Biochemist: The site on this Bacteroidota toxin, whose sequence may be just one domain, is rich in lysine and arginine, with small hydrophobic patches between them. How does an antibody Fv satisfy those flexible positive side chains and still fit the greasy parts?

The target sequence is: MTKEEVELFLQEFRAKISANIGGVGIIIKRERTANLQTMLDLELTNVTVREHLKNLSYKDYYKGPAKDSNGGADLWEFGKKIKNKEIYIKITLGSFGKPVICISFHYPVRPIKYPLK

The starting Fv is: VH: QVQLVETGGGLVQPGGSLRLSCEASEIIIEDYDMTWVRQAPGKGLEWVSLIDSNGDISLSDSLKGRFTVSRDNSKNTMNLEMNSLRAGDTAVYYCARDGDISDYAMDVWGQGTTVTVSS VL: AIQLTQSPSSLSASVGDRVTITCQATHDIIIEANWYQQKPGKAPKLLIYDTNSLQTGVPSRFSGSGFGTTFTFTISSLQPEDIATYFCHQPIYNGTIFGPGTKVEIK

Computed backbone of the complex, before any changes:
Amino acid sequence: MTKEEVELFLQEFRAKISANIGGVGIIIKRERTANLQTMLDLELTNVTVREHLKNLSYKDYYKGPAKDSNGGADLWEFGKKIKNKEIYIKITLGSFGKPVICISFHYPVRPIKYPLK
Amino acid sequence: QVQLVETGGGLVQPGGSLRLSCEASEIIIEDYDMTWVRQAPGKGLEWVSLIDSNGDISLSDSLKGRFTVSRDNSKNTMNLEMNSLRAGDTAVYYCARDGDISDYAMDVWGQGTTVTVSS
Amino acid sequence: AIQLTQSPSSLSASVGDRVTITCQATHDIIIEANWYQQKPGKAPKLLIYDTNSLQTGVPSRFSGSGFGTTFTFTISSLQPEDIATYFCHQPIYNGTIFGPGTKVEIK
């Protein structure tokens, strides 16, 4: 992936959040308990996580797009230092007319690479 | 449809070597974390090694220096080189797809190949 | 180093019974717990991923829950085909670990 391709994705991602697509703009996947654990550990709220995700840059890019094994929209992977901890982030644009989804927001279990940094 | 097939098991003497191969079909193994897991007779599952989609290798601490894992993307195979084999290495060796990029769970397993280390 | 324990190590129950297996990590914040079923002579099969998510094709009588260091696996109504050993599993940084397994039998 090039810088331009990642920036195009992030632009669309941020646009859906800012426009509150699907009412809320973004859903953080609650079914993944590690997301909640990480938010509690770092004293983050849905609002503060939303702002961190809107501030993703191409330098935070790790991998993607990749097919979702559950048949959803393509998956994109990022890493970002938040409160001095490296956080693994997986996001998707979701379906048309529905919010974007943050599938993963937790401590990494594999090394994150930053090919555009 | 997605299948993993292990080969290369057999009987070997202590101190010997074997090479196991895991061939994948219907997926490109380069896109996934791929894992070797072993199970000694009557025992539980024990992690052996992992090669992630970046090509970074991790091995169980107890097996470092004796085992090596590699991936051949042109053949869509993962390999486990086992050296200085001991009786304690006797097990069924499974390859597994370790996580869809979101899950870190092993959703596809091979049938396993049996390694017996016996004098 | 992180270890997983499971309790009980084995159990025997009647068809229709609720079965509960507990997996405990010795320390650290766990990312997720996964559960596998292994029948004699077969490879393990993923049932539950991400602590409480049911793998495609797995019957709804299987469920998982947990938070922190303690995770639970439940069969709401045990069936004859559920005779197996069940393993909990946790990813760790640059590796993974398994619990010792729980053997489930029918009376």

Structural biologist: Every structure and outcome here is computed, with no experimental test behind it. Numbering is sequential along each chain. Residues marked heavy or light are the antibody's, and all others are the target's. Each design is compared with the baseline, the best so far.

Biochemist: Take light I31->A. This CDR-L1 isoleucine packs against H106 and V109. What happens when it shrinks?

Structural biologist: Predicted binding is unchanged, so the baseline stays. Alanine makes no lasting contact, but light I30 now meets A34, and light E32 reaches R32 and the T33 backbone. These neighbors may compensate.

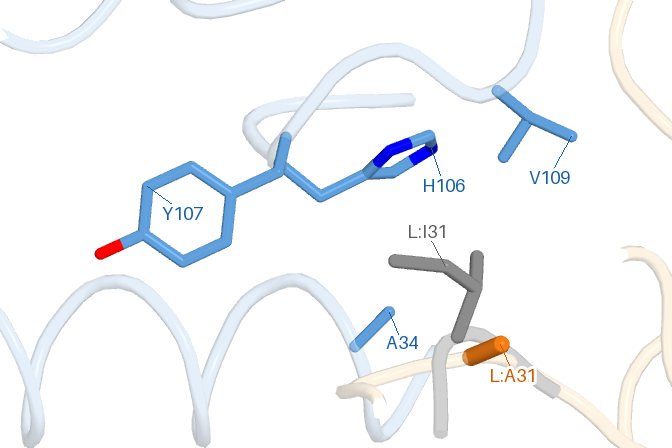
Light I31->A near target A34, H106, Y107 and V109, with the old side chain gray, the new one orange and target residues blue. Only one of the repeated predictions is pictured each time, with dashes for its possible hydrogen bonds; the discussion ignores those that don't recur across predictions.

Biochemist: What about heavy Y104->N, in CDR-H3? The tyrosine rests on V109.

Structural biologist: It ranks about the same and is not kept. Asparagine only grazes V109 and R110, while light E32 gains a salt bridge to R32. The ring seems dispensable in this setting.

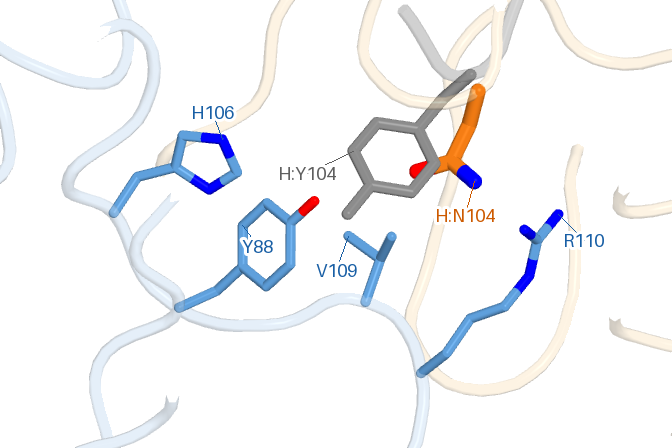
Heavy Y104->N with target Y88, H106, V109 and R110.

Biochemist: In CDR-H2, heavy N54 hydrogen-bonds to Y62 and lies against K113. What does heavy N54->K do?

Structural biologist: It brings a large predicted loss, and asparagine stays. No reliable pose emerges, so there are no new contacts to read. A long, positive side chain near K63 and K113 is plausibly repelled.

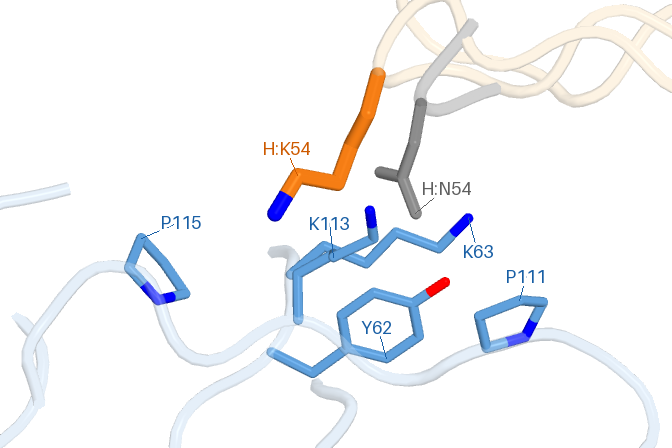
Heavy N54->K with target Y62, K63, P111, K113 and P115.

Biochemist: Now heavy D33->E together with light Y93->F. The CDR-H1 aspartate forms a salt bridge with R110, and the CDR-L3 tyrosine packs against V109.

Structural biologist: Computed binding holds level, and neither edit is kept. Glutamate preserves the bridge and phenylalanine covers V109 and R110, although heavy D98 loses its own bridge to R110. Retaining the charge and the ring probably explains the tolerance.

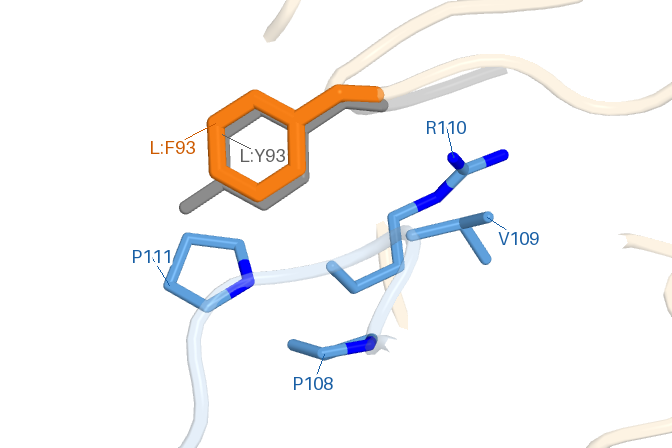
Light Y93->F with target P108, V109, R110 and P111.

Biochemist: And heavy D52->E with light I31->L? The CDR-H2 aspartate just brushes P111, and the isoleucine sits on H106 and V109.

Structural biologist: Predicted binding is reduced, so both are dropped. Leucine keeps the same partners. Glutamate reaches Y62 and K63, but heavy S53 and heavy N54 lose their hydrogen bonds to those residues. The longer acid may simply displace its neighbors, though either edit could be responsible.

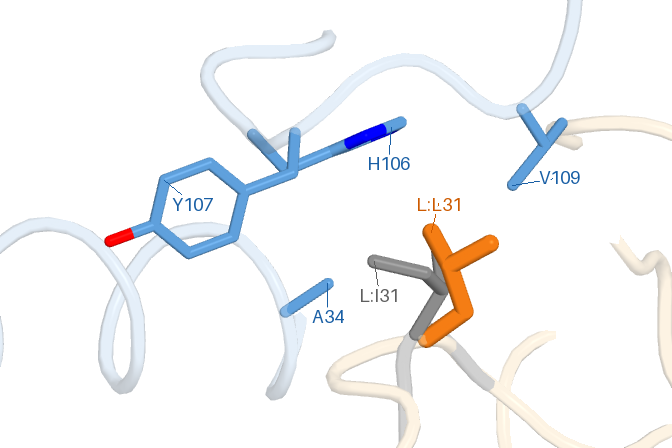
Light I31->L with target A34, H106, Y107 and V109.

Biochemist: Light I29->V trims a CDR-L1 side chain that leans on Q37.

Structural biologist: The ranking hardly moves, and the baseline stands. Valine no longer holds on to Q37, which suggests that this contact contributes little.

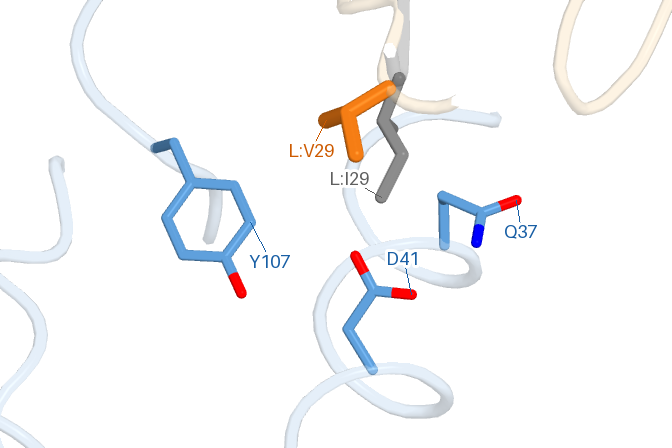
Light I29->V with target Q37, D41 and Y107.

Biochemist: What of heavy S102->R in CDR-H3? The serine hydrogen-bonds to R32 through its backbone.

Structural biologist: Computed binding goes up, and this becomes the baseline. Arginine keeps the backbone bond and adds a hydrogen bond to S69, while light E32 pairs with R32. Its length probably lets it reach the polar loop around D68, where a positive charge may be more welcome than elsewhere.

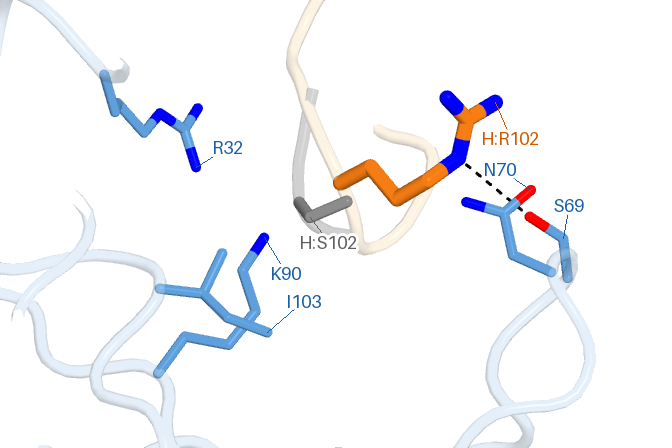
Heavy S102->R with target R32, S69, N70, K90 and I103.

Biochemist: Consider light I30->L with light Y93->N. In this baseline, the CDR-L1 isoleucine packs against Q37, T38 and Y107, and the tyrosine against V109 and R110.

Structural biologist: That design ranks far worse and is discarded. The pose shifts, leucine retains only Q37, and asparagine merely skims V109, R110 and P111. Losing packing in both loops probably unseats the light chain, but the two effects cannot be separated.

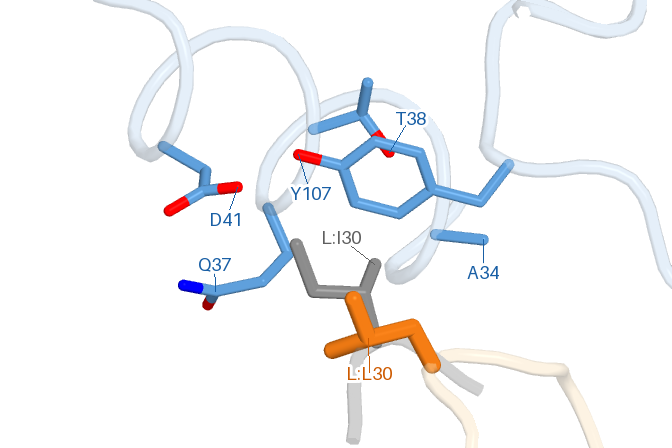
Light I30->L with target A34, Q37, T38, D41 and Y107.

Biochemist: Light D50->E lengthens an acid in CDR-L2 that already packs against R32 and forms a salt bridge with it.

Structural biologist: Predicted binding is improved, and the edit is carried forward. Glutamate makes the same contacts with R32. Elsewhere, heavy N54 gains a hydrogen bond to K63 and light I30 a backbone bond to Q37, while heavy R102 loses its bond to R32. The extra methylene may let the Fv settle more comfortably, though the local contacts do not explain the gain.

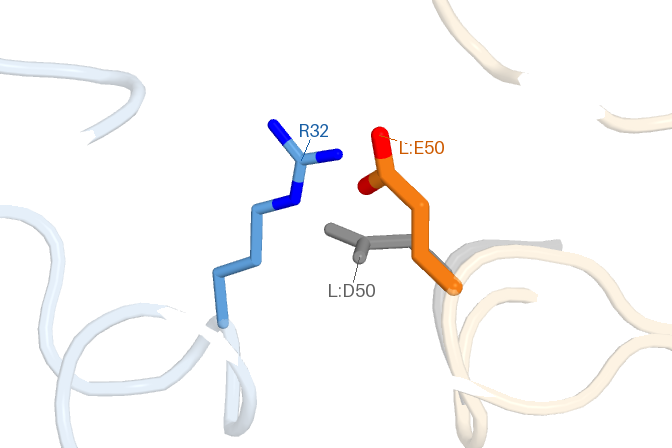
Light D50->E with target R32.

Biochemist: How about heavy Y104->W, a bigger ring where tyrosine meets V109?

Structural biologist: Computed binding goes down, so tyrosine stays. Tryptophan packs against both V109 and R110, but heavy N54 loses its hold on Y62 and K63. Since the smaller asparagine is tolerated here, the likely trouble is bulk that nudges CDR-H2 away.

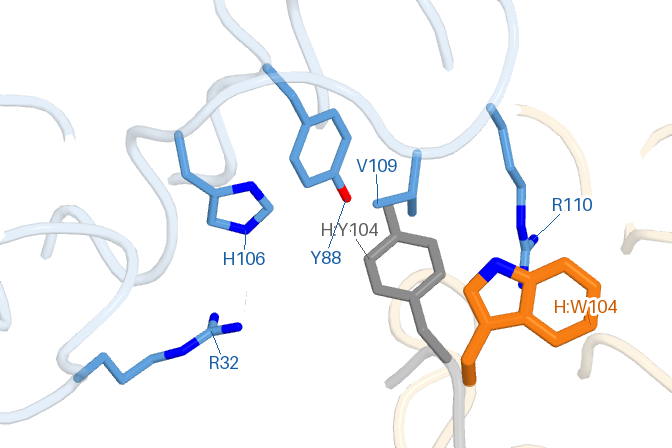
Heavy Y104->W with target R32, Y88, H106, V109 and R110.

Biochemist: Then heavy D100->N with light I31->S. The CDR-H3 aspartate hydrogen-bonds to S69, and the isoleucine still rests on H106 and V109.

Structural biologist: The pair gives a predicted gain and forms the new baseline. Asparagine bonds to the K67 backbone and, through its own backbone, to K90. Serine lies against Q37, and its backbone bonds to T33, A34 and Q37. Heavy D103 gains salt bridges to R32 and K90, and heavy D52 to K63, although heavy N54 lets go of Y62.

A small polar residue may let CDR-L1 settle against the helix, and a neutral amide may suit the loop carrying D68. Neither edit can take the credit alone, and alanine at light 31 shows that smallness by itself brings no gain.

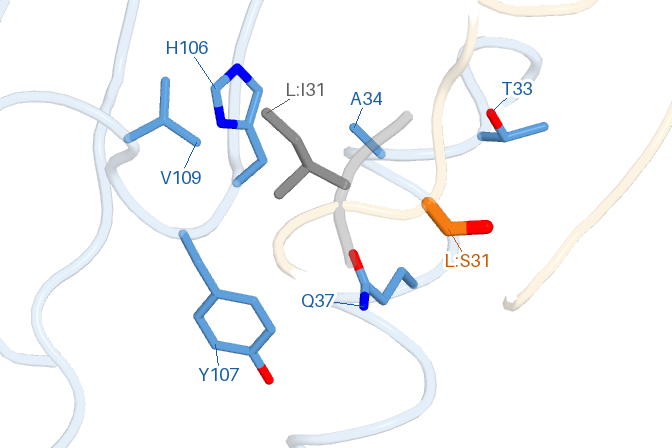
Light I31->S with target T33, A34, Q37, H106, Y107 and V109.

Biochemist: Light G95, in CDR-L3, now has only a glancing contact with V109. What does light G95->H do?

Structural biologist: Predicted binding is sharply reduced, and glycine stays. Histidine finds no stable partner. Light I30 moves from A34 and V109 to Q37 and D41, and light S31 loses its bond to T33. Glycine may permit a loop shape that histidine cannot, with the disturbance spreading to CDR-L1.

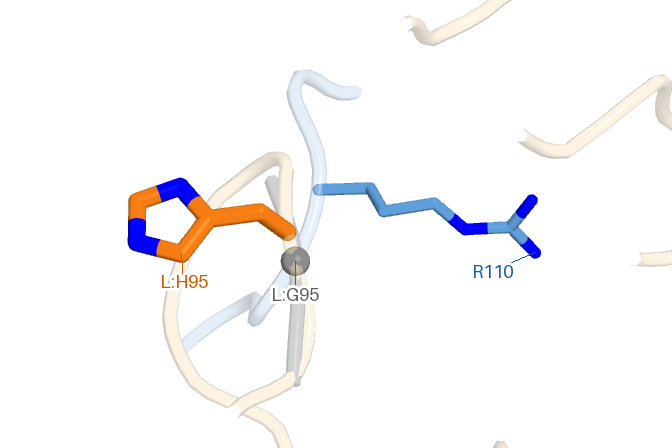
Light G95->H with target R110.

Biochemist: And heavy I29->S? That CDR-H1 isoleucine has no persistent contact with the target.

Structural biologist: It ranks worse and is set aside. Serine makes no contact either, yet heavy L50 leaves R110, heavy D52 loses K63 and heavy N100 loses K67, despite new bonds from heavy S53 and heavy N54. The isoleucine may support the loops from within the antibody.

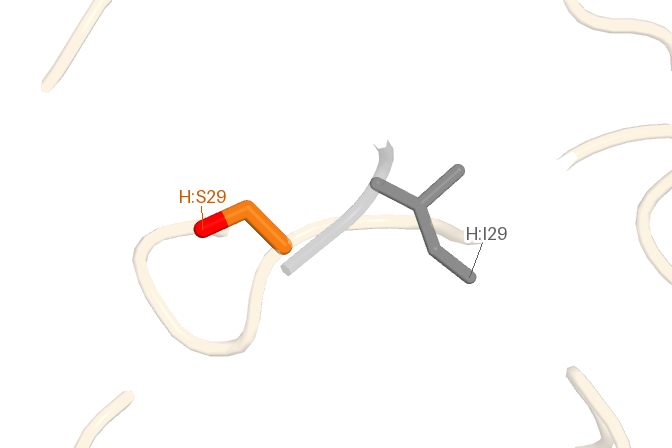
Heavy I29->S, with no target residue close enough to be drawn.

Biochemist: Heavy N100->Y replaces the asparagine that bonds to the K67 backbone and to K90.

Structural biologist: Computed binding is essentially the same, so the baseline keeps asparagine. Tyrosine loses the K67 bond but retains the backbone bond to K90, and heavy N54 regains Y62. This position seems to accept quite different neutral side chains.

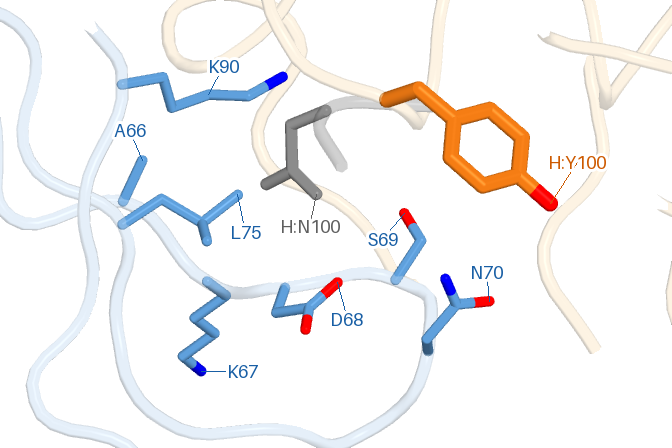
Heavy N100->Y with target A66, K67, D68, S69, N70, L75 and K90.

Biochemist: What about light E50->D with light N94->G? The glutamate now bridges both K29 and R32. The CDR-L3 asparagine packs against P111 and bonds backbone to backbone with V109.

Structural biologist: The result is a large predicted loss, and neither edit is kept. Aspartate holds R32 but not K29, and glycine keeps the V109 bond but not the P111 packing. Light S31 also loses its bonds to T33 and A34. A shorter acid and a floppier loop could both contribute. The earlier gain with glutamate alone implicates light 50, but does not clear the glycine.

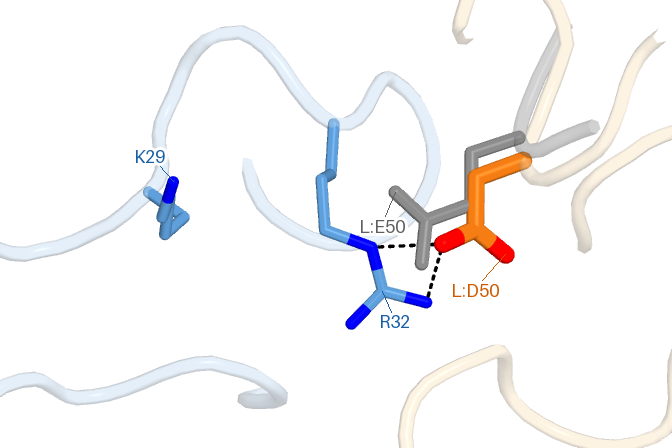
Light E50->D with target K29 and R32.

Biochemist: Light P91->S changes a CDR-L3 proline that packs against V109.

Structural biologist: Computed binding goes down steeply, and proline stays. The design has no dependable pose. Proline both offers a nonpolar surface and restricts the backbone, so serine may sacrifice packing and loop shape at once.

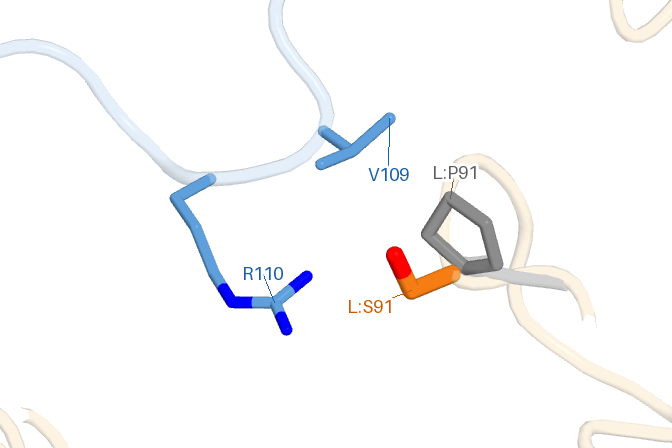
Light P91->S, laid onto the baseline's pose, with target V109 and R110.

Biochemist: Which design comes out best overall?

Structural biologist: The one carrying heavy D100->N, heavy S102->R, light I31->S and light D50->E. It ranks far better than the start, and its predicted interface is confident.

Its sequence is: VH: QVQLVETGGGLVQPGGSLRLSCEASEIIIEDYDMTWVRQAPGKGLEWVSLIDSNGDISLSDSLKGRFTVSRDNSKNTMNLEMNSLRAGDTAVYYCARDGNIRDYAMDVWGQGTTVTVSS VL: AIQLTQSPSSLSASVGDRVTITCQATHDIISEANWYQQKPGKAPKLLIYETNSLQTGVPSRFSGSGFGTTFTFTISSLQPEDIATYFCHQPIYNGTIFGPGTKVEIK

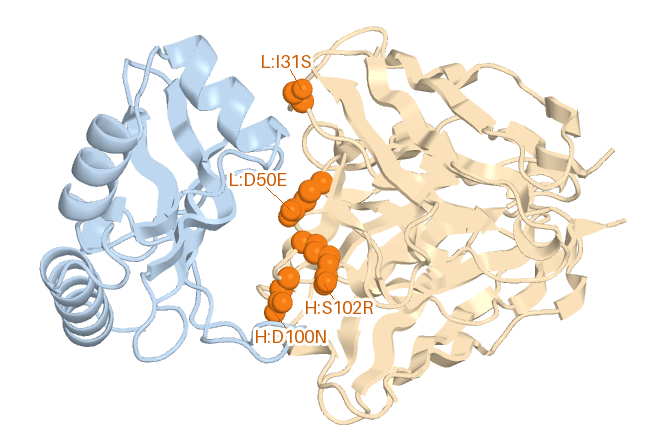
The whole final complex, with the target pale blue, the binder pale orange and side chains that differ from the start as orange spheres.

Biochemist: So what does this target want from a binder?

Structural biologist: The predictions favor acids facing its basic residues: glutamate at light 50 for K29 and R32, light E32 for R32, heavy D103 for R32 and K90, heavy D52 for K63 and heavy D56 for K113. Of these, only light 50 has support from a single edit. The loop from K67 to N70 suits a long hydrogen-bond donor at heavy 102, where arginine ends up on N70, and accepts a neutral residue at heavy 100.

Around V109, they favor packing from light I30, light P91 and an aromatic ring at light 93, with light N94 bonding to the target backbone and glycine at light 95. Heavy 104 is best kept no larger than tyrosine. Along the helix, light S31 supplies backbone hydrogen bonds, and the framework residue light F67 covers T33, L36 and Q37.

They disfavor lysine at heavy 54, tryptophan at heavy 104, loss of the proline or glycine in CDR-L3, and serine at heavy 29, even though that position makes no steady contact with the target.